# Shaping a nanobody interface against a cyanobacterial DUF2949 protein

A surface that mixes hydrophobic side chains with acidic ones asks two things of a binder: cover the nonpolar patches, and leave the nearby carboxylates with water or a polar partner. The largely helical site on this DUF2949 domain-containing protein from Cyanophyceae poses that problem for a 122-residue nanobody. All structures and binding effects described here are inferred by computation, not observed in experiments.

Target sequence: MTIHSAQGGEIQMSPSKYSRLIHFLQEDLAISTASLAVALRHREQDPGPLAMILWQYGLITLEQLEQIYDWLETA

Starting nanobody: EVQLVESGGGLVQPGGSLTLSCAASGFTISDNVLAWYRQAPGKKRELVAGIGSIGNTDYMDSVKGRFTISRDNAKNSVYLQMNSLRAEDTAVYYCAALVFYSRSGSSGRFYWGQGTLVTVSS

The two are predicted to dock like this:
Amino acid sequence: MTIHSAQGGEIQMSPSKYSRLIHFLQEDLAISTASLAVALRHREQDPGPLAMILWQYGLITLEQLEQIYDWLETA
Amino acid sequence: EVQLVESGGGLVQPGGSLTLSCAASGFTISDNVLAWYRQAPGKKRELVAGIGSIGNTDYMDSVKGRFTISRDNAKNSVYLQMNSLRAEDTAVYYCAALVFYSRSGSSGRFYWGQGTLVTVSS
Repeated sequence: MTIHSAQGGEIQMSPSKYSRLIHFLQEDLAISTASLAVALRHREQDPGPLAMILWQYGLITLEQLEQIYDWLETA
Repeated sequence: EVQLVESGGGLVQPGGSLTLSCAASGFTISDNVLAWYRQAPGKKRELVAGIGSIGNTDYMDSVKGRFTISRDNAKNSVYLQMNSLRAEDTAVYYCAALVFYSRSGSSGRFYWGQGTLVTVSS
């Protein structure tokens, strides 16, 4: 089933950039390991960008979402 | 070209109401995140309200119950209904959008309007 590749932003991101994104979330934004684990579990069921899942589930603020997308644009 | 144009600001008495409008062009608001920010003189810009593509909303604590963000996808516009206005709501209000470059949402950028002034004064 290839539907996930058409809808998920994660497939378009290199593994190294994805690892750097996780690092940014944890170190710069201080997002807890527990919050990340919750978001990653939801992403397996509801494919989508990690940052949007974090925001939609109330795990980050809209200001943090802004910071993440600024990072994605420049990193 | 992405553009956001605010309107509806003005002078209003405490306890009054005002509706801000933001007309978007260059993108379709239905698939994006829309927000209102404000900046009072000498203060940092702060998030007032946001609305996501699935209709989820977020509000700063001091405006909850008084302000309502909404959108009209047919008019490609977003609104802020402000009720029970207080002096501390005086600020320049900015429309903002997170506009995705891909359908997946893996990349995107925030865009800002030029702002509309709201003054709450007797």

Numbering runs sequentially along each chain and follows no antibody scheme. The starting nanobody, which cannot be placed reliably on the target, serves as the running best until a variant improves on it.

## CDR3 and CDR2

Round 1 makes the CDR3 edit G105->F, and next to the running best the variant is predicted to bind worse. Neither design has a well-defined pose, so contacts cannot explain the loss. The edit is dropped.

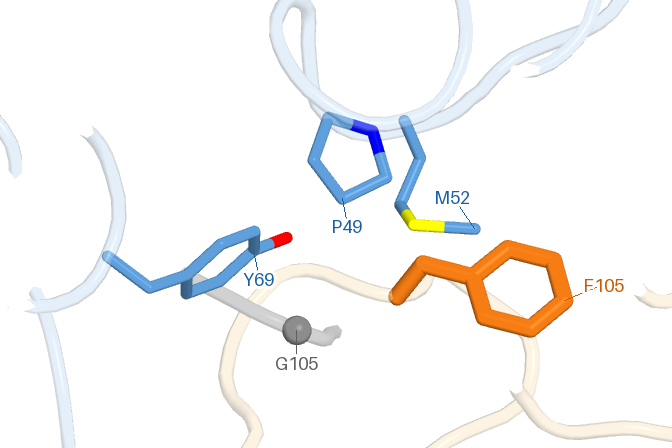
G105->F near target P49, M52 and Y69, with the old side chain gray, the new one orange and target residues blue. These views use one predicted model apiece and draw its polar contacts as dashes; the discussion ignores those that don't recur across predictions.

With S106->F and F110->K in place in round 2, modelled binding is stronger than for the running best. A defined pose emerges, in which binder F106 lies against target M13, Y18 and L21. Binder K110 forms salt bridges with target E66 and D70, rests on Y69 and makes a backbone hydrogen bond to E73. Both hydrophobic burial and charge pairing could contribute, and the two CDR3 edits are carried forward together.

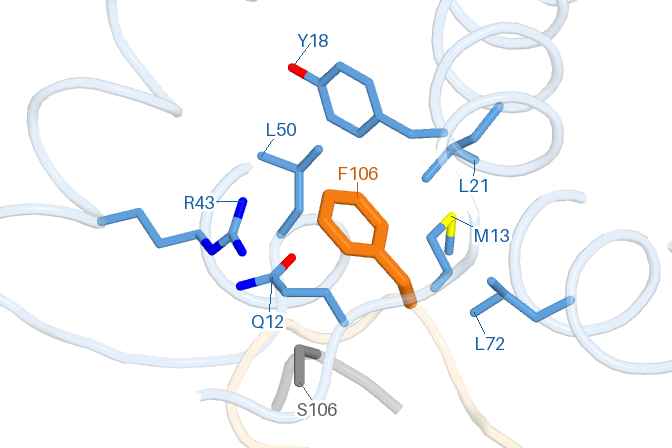
S106->F near target M13, Y18 and L21, with the old binder laid onto the new pose.

Introducing D58->E into CDR2 in round 3 increases predicted affinity. The aspartate only leans on target L62, whereas the glutamate contacts target W55, T61 and L62 and hydrogen bonds to W55 and the L62 backbone. One extra methylene probably brings the same charge within reach of these donors. The edit is kept.

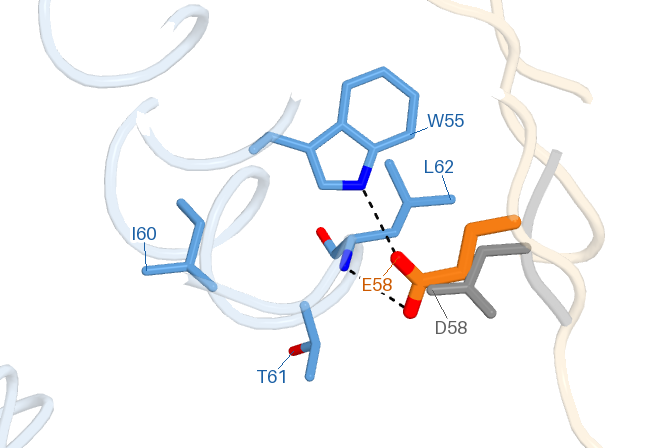
D58->E beside target W55, T61 and L62.

## Across the three binding loops

Round 4 pairs D31->L with R109->K, which confers no predicted change in binding against the running best. Binder position 31 in CDR1 only grazes target M52 before and after, and position 109 stays at the fringe of target Y69 and E73. Such marginal contacts seem to offer little to gain or lose, and neither edit is retained.

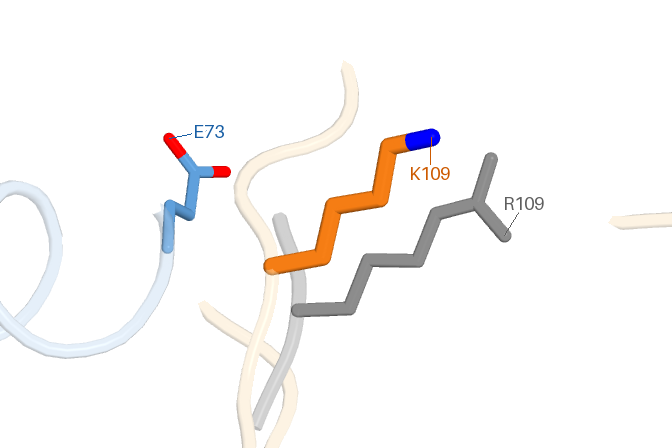
R109->K near target E73.

In round 5, the variant with I54->S and S104->A is expected to bind about as well as the running best. Binder position 54 still meets target Q56, although neighboring binder S53 loses its hydrogen bond to that residue. Binder S104 only brushes target R43, G48, P49 and L50, while A104 contacts target I11 and makes a backbone hydrogen bond to R43. Gain and loss may cancel, and the running best stands.

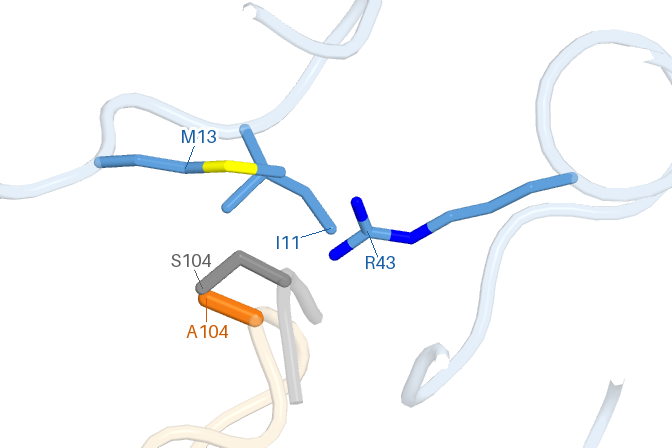
S104->A near target I11, M13 and R43.

With Y101->K in round 6, computed binding is about the same as for the running best. Neither residue at this CDR3 position holds a stable target contact, so the added positive charge apparently finds no partner. Tyrosine stays.

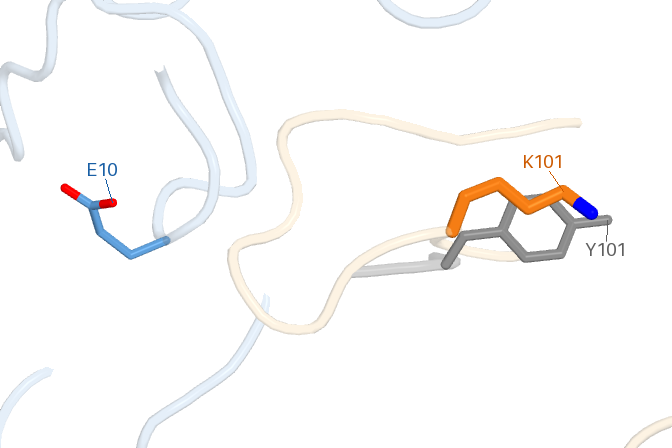
Y101->K with target E10.

Introducing S104->A and R109->Q in round 7 leaves predicted affinity essentially unchanged. Binder A104 now makes a main-chain hydrogen bond with the backbone of target L50, and Q109 skims target Y69 and E73 as the arginine does. The new bond brings no evident net benefit, and both edits are set aside.

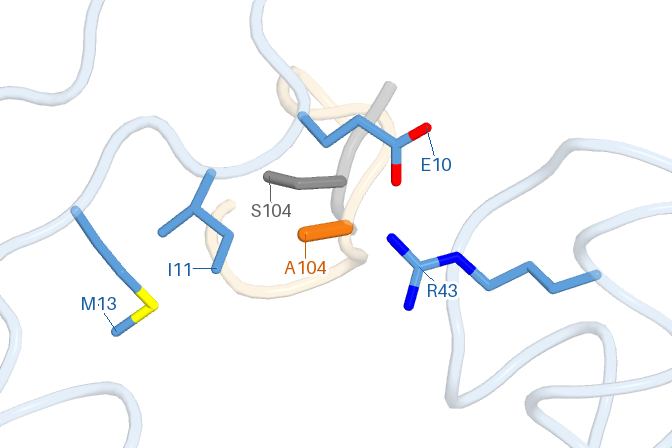
S104->A near target E10, I11, M13 and R43.

Round 8 combines E58->W and F100->V, which confers greatly diminished predicted binding against the running best. The variant has no dependable pose. The edits remove both the binder carboxylate that bonds to target W55 and L62 and the CDR3 ring that covers target P49, A51, Y69 and L72. Tryptophan cannot accept those bonds and valine spans less surface, so either edit could be responsible. Both are discarded.

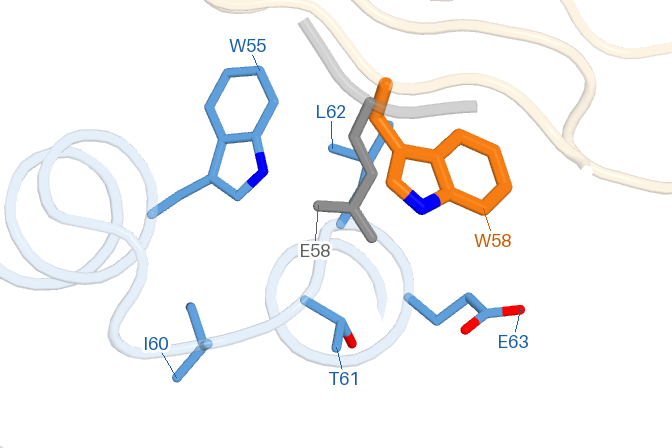
E58->W near target W55, T61, L62 and E63.

Next to the running best, the Y101->N variant of round 9 is predicted to bind about equally well. Asparagine, like tyrosine and lysine, makes no lasting target contact, which suggests that this side chain matters little in the current pose. The edit is not kept.

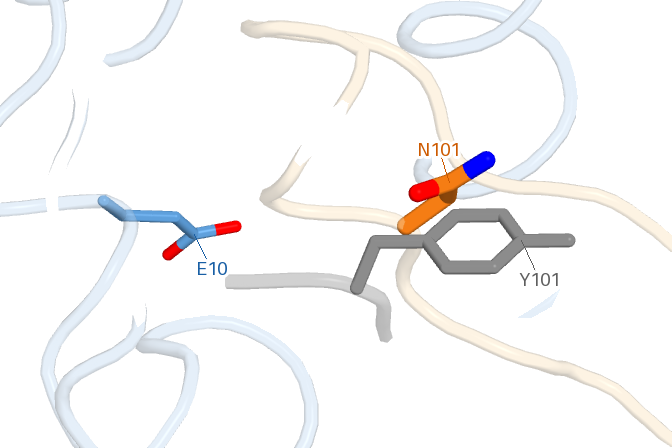
Y101->N with target E10.

## CDR1 and the middle of CDR3

Round 10 brings together D31->S, F106->Y and K110->F, and modelled binding is stronger than for the running best. The nanobody settles differently. Binder position 106 leaves target M13, K17, Y18 and L21 for G48 and P49, a loop where its new hydroxyl may be easier to solvate. The restored binder F110 lies against target E66, giving up the lysine's salt bridges, and S31 loses a faint contact with target M52.

Elsewhere, binder V33 trades target L65 for L62, binder L47 gains a backbone hydrogen bond to target E63, and binder Y101 now hydrogen bonds to target E73. Binder Y37 loses its packing against target E66, and S53 its bond to target Q56. The benefit may come from the rearrangement as a whole, and all three edits are carried forward.

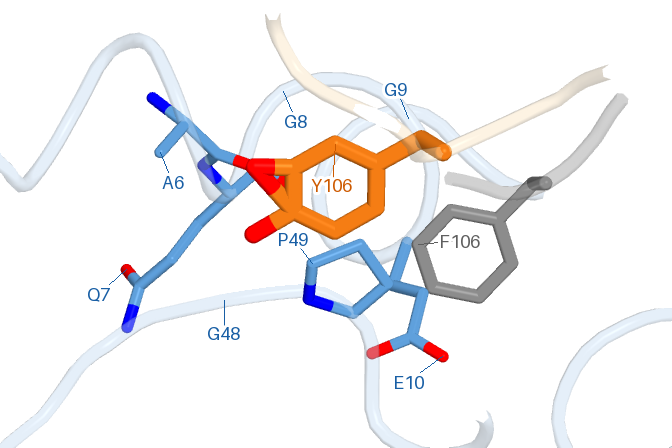
F106->Y near target E10, G48 and P49, with the old binder laid onto the new pose.

Introducing V33->I, R103->S and G105->P in round 11 sharply decreases predicted affinity. The pose moves, and binder I33 keeps target M52 and W55 but loses L62. Binder P105 lacks the glycine's backbone hydrogen bond to target Y69, binder L47 parts from target E63, and Y101 no longer rests on target E73. New contacts from binder S103 to target Q12 and from Y106 to target M13 apparently fail to compensate. No edit is kept.

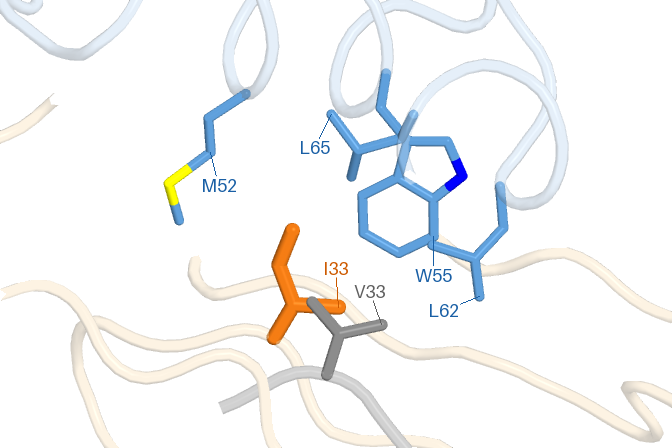
V33->I among target M52, W55, L62 and L65.

In round 12, S104->G with G105->P confers diminished computed binding relative to the running best. Binder G104 loses a glancing contact with target P49, while P105 presses on that residue and keeps the backbone bond to target Y69. Binder Y106 gains target I11, but L47 loses its bond to target E63. Proline may restrict the loop unfavorably, though this pair cannot establish that. Both edits are dropped.

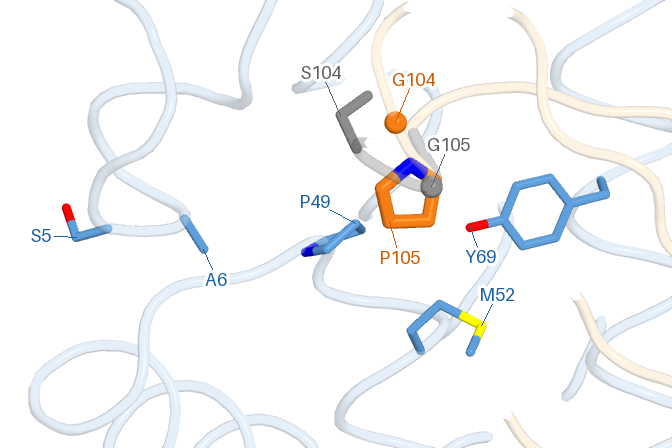
G105->P and S104->G near target P49, M52 and Y69.

The round 13 variant, with V33->I and R103->S, is expected to bind worse than the running best. Binder I33 meets target M52, W55 and L62 just as valine does, and position 103 has no persistent partner either way. The contacts do not account for the loss, and the pair is rejected.

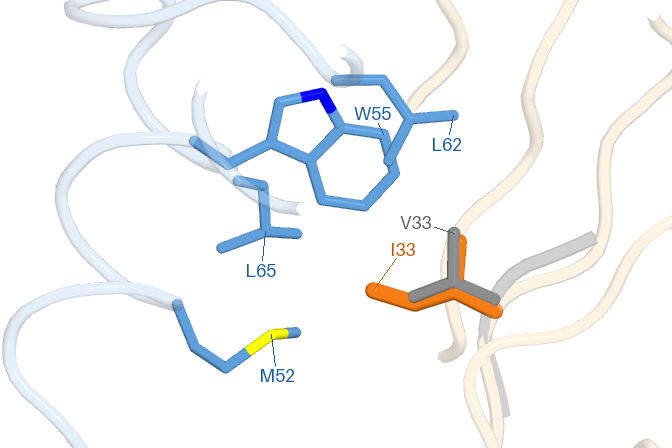
V33->I beside target M52, W55, L62 and L65.

With L34->M, S104->G and Y106->F in round 14, predicted binding is far weaker than for the running best. Binder position 34 stays out of contact, but the pose changes. Binder F106 moves from target G48 and P49 to M13, L21, L50, A51 and I68, with a backbone bond to Y69, and binder G104 makes a backbone bond to target R43. Binder Y37 and R45 engage target E66, and S53 regains target Q56.

However, the round 10 links from binder V33, L47 and Y101 to target L62, E63 and E73 disappear. Without its hydroxyl, the ring may seek a greasier patch at their expense, although the edit is not isolated. The running best is unchanged.

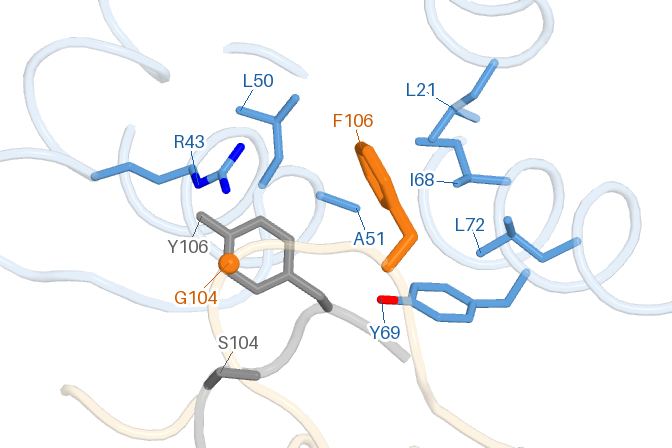
Y106->F and S104->G near target L21, R43, L50 and I68, with the old binder laid onto the new pose.

Introducing R103->S alone in round 15 leaves modelled affinity about the same, and it is not adopted. Neither side chain holds on to the target. This points to V33->I as the likely cost in round 13, perhaps because the extra carbon crowds a patch that valine already fills.

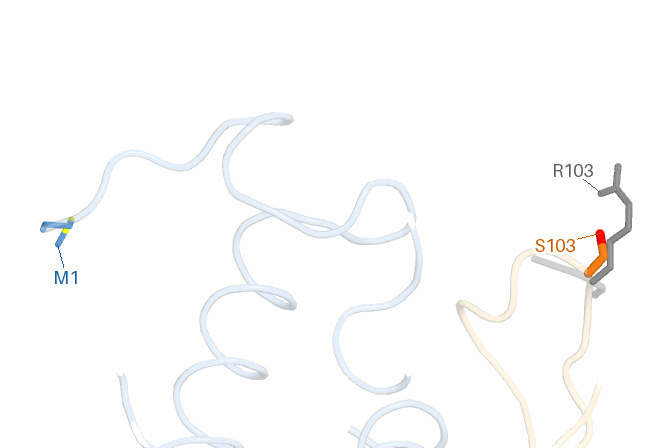
R103->S with target M1.

Judged against the running best, G105->P alone in round 16 confers diminished predicted binding. Proline keeps the backbone bond to target Y69 and adds contact with P49, so lost contacts are not the explanation. Since phenylalanine also fares worse here, the loop may need glycine's small size or backbone freedom. Glycine stays.

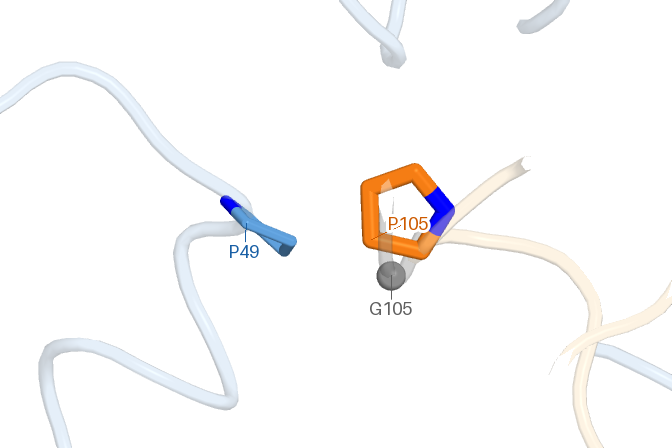
G105->P beside target P49.

## CDR2 and its neighboring loops

In round 17, the variant with E58->D and Y101->D is predicted to bind far worse than the running best. It cannot be placed with confidence. Shortening binder E58 plausibly forfeits the bonds to target W55 and L62 gained in round 3. Meanwhile, D101 puts a negative charge where tyrosine contacts and hydrogen bonds to the acidic target E73. The two effects cannot be separated, and both edits are dropped.

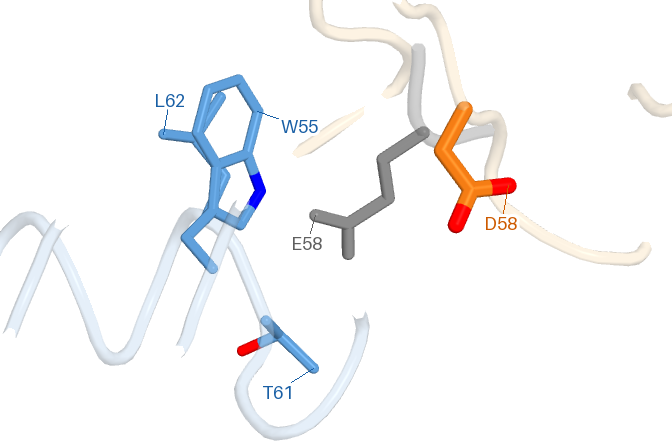
E58->D near target W55, T61 and L62, with the variant laid onto the earlier design's pose.

With V33->I, I54->S and Y106->F in round 18, computed binding is much weaker than for the running best. No reliable pose remains. The edits alter three contact points at once: binder V33 on target M52, W55 and L62, binder I54 on target Q56, and binder Y106 on target G48 and P49. The loss fits the earlier doubts about I33 and F106 without singling out either, and the variant is discarded.

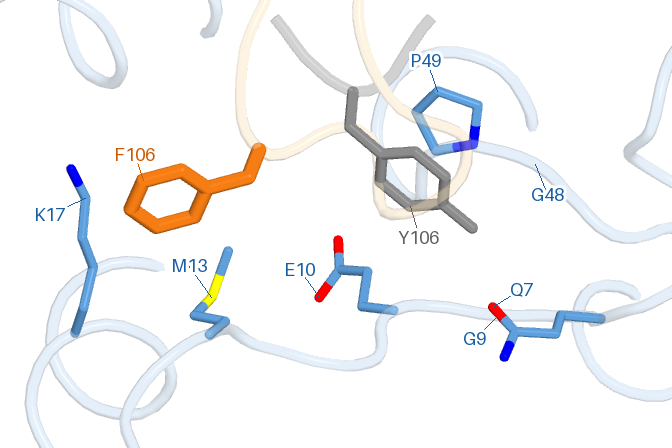
Y106->F near target E10, M13, G48 and P49.

Introducing I29->V and S104->G in round 19 increases predicted affinity. Binder position 29 in CDR1 has no stable contact before or after, and position 104 still only grazes target P49, but binder Y106 gains contact with target I11. That contact also accompanies G104 in round 12, so glycine may let the loop bring the tyrosine closer. Still, G104 occurs in two losing combinations, and V29 could act through internal packing. Both edits are kept.

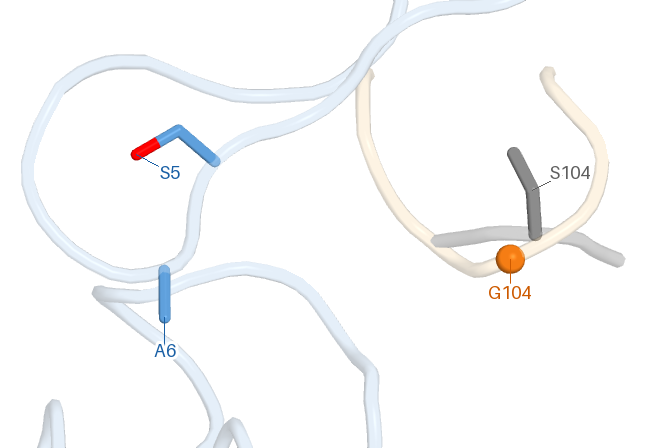
S104->G near target S5 and A6.

## The assembled interface

The round 19 design is the overall best and is predicted to bind far better than the start. Its net edits are I29->V, D31->S, D58->E, S104->G and S106->Y.

Final nanobody: EVQLVESGGGLVQPGGSLTLSCAASGFTVSSNVLAWYRQAPGKKRELVAGIGSIGNTEYMDSVKGRFTISRDNAKNSVYLQMNSLRAEDTAVYYCAALVFYSRGGYSGRFYWGQGTLVTVSS

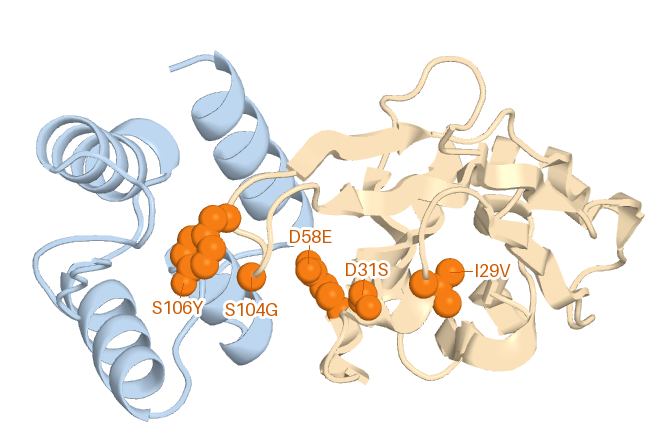
The final complex, with the target pale blue, the binder pale orange and side chains that differ from the start as orange spheres.

The predictions favor close hydrophobic cover of the target helices. Binder V33 supplies a compact side chain against target M52, W55 and L62, and framework L47 also meets L62. Binder L98 and the aromatic F100 together cover target M52, L65 and Y69, while binder I54 and N56 lie along target Q56.

Around this patch, they favor polar groups with enough reach. The clearest case is glutamate at binder position 58, which bonds to target W55 and the L62 backbone. Binder Y37 hydrogen bonds to target E66, with F110 alongside, and target E73 receives a hydrogen bond from binder Y101 and a salt bridge from R109. In the middle of CDR3, the favored arrangement is glycine at 105, possibly glycine at 104, and tyrosine at 106 against target E10, I11, G48 and P49.

The predictions argue against proline or a bulky ring at binder position 105, a shorter acid at 58 and, probably, isoleucine at 33. Binder W58, V100, D101 and a return to F106 also warrant caution, although their large predicted losses all come in combination with other edits.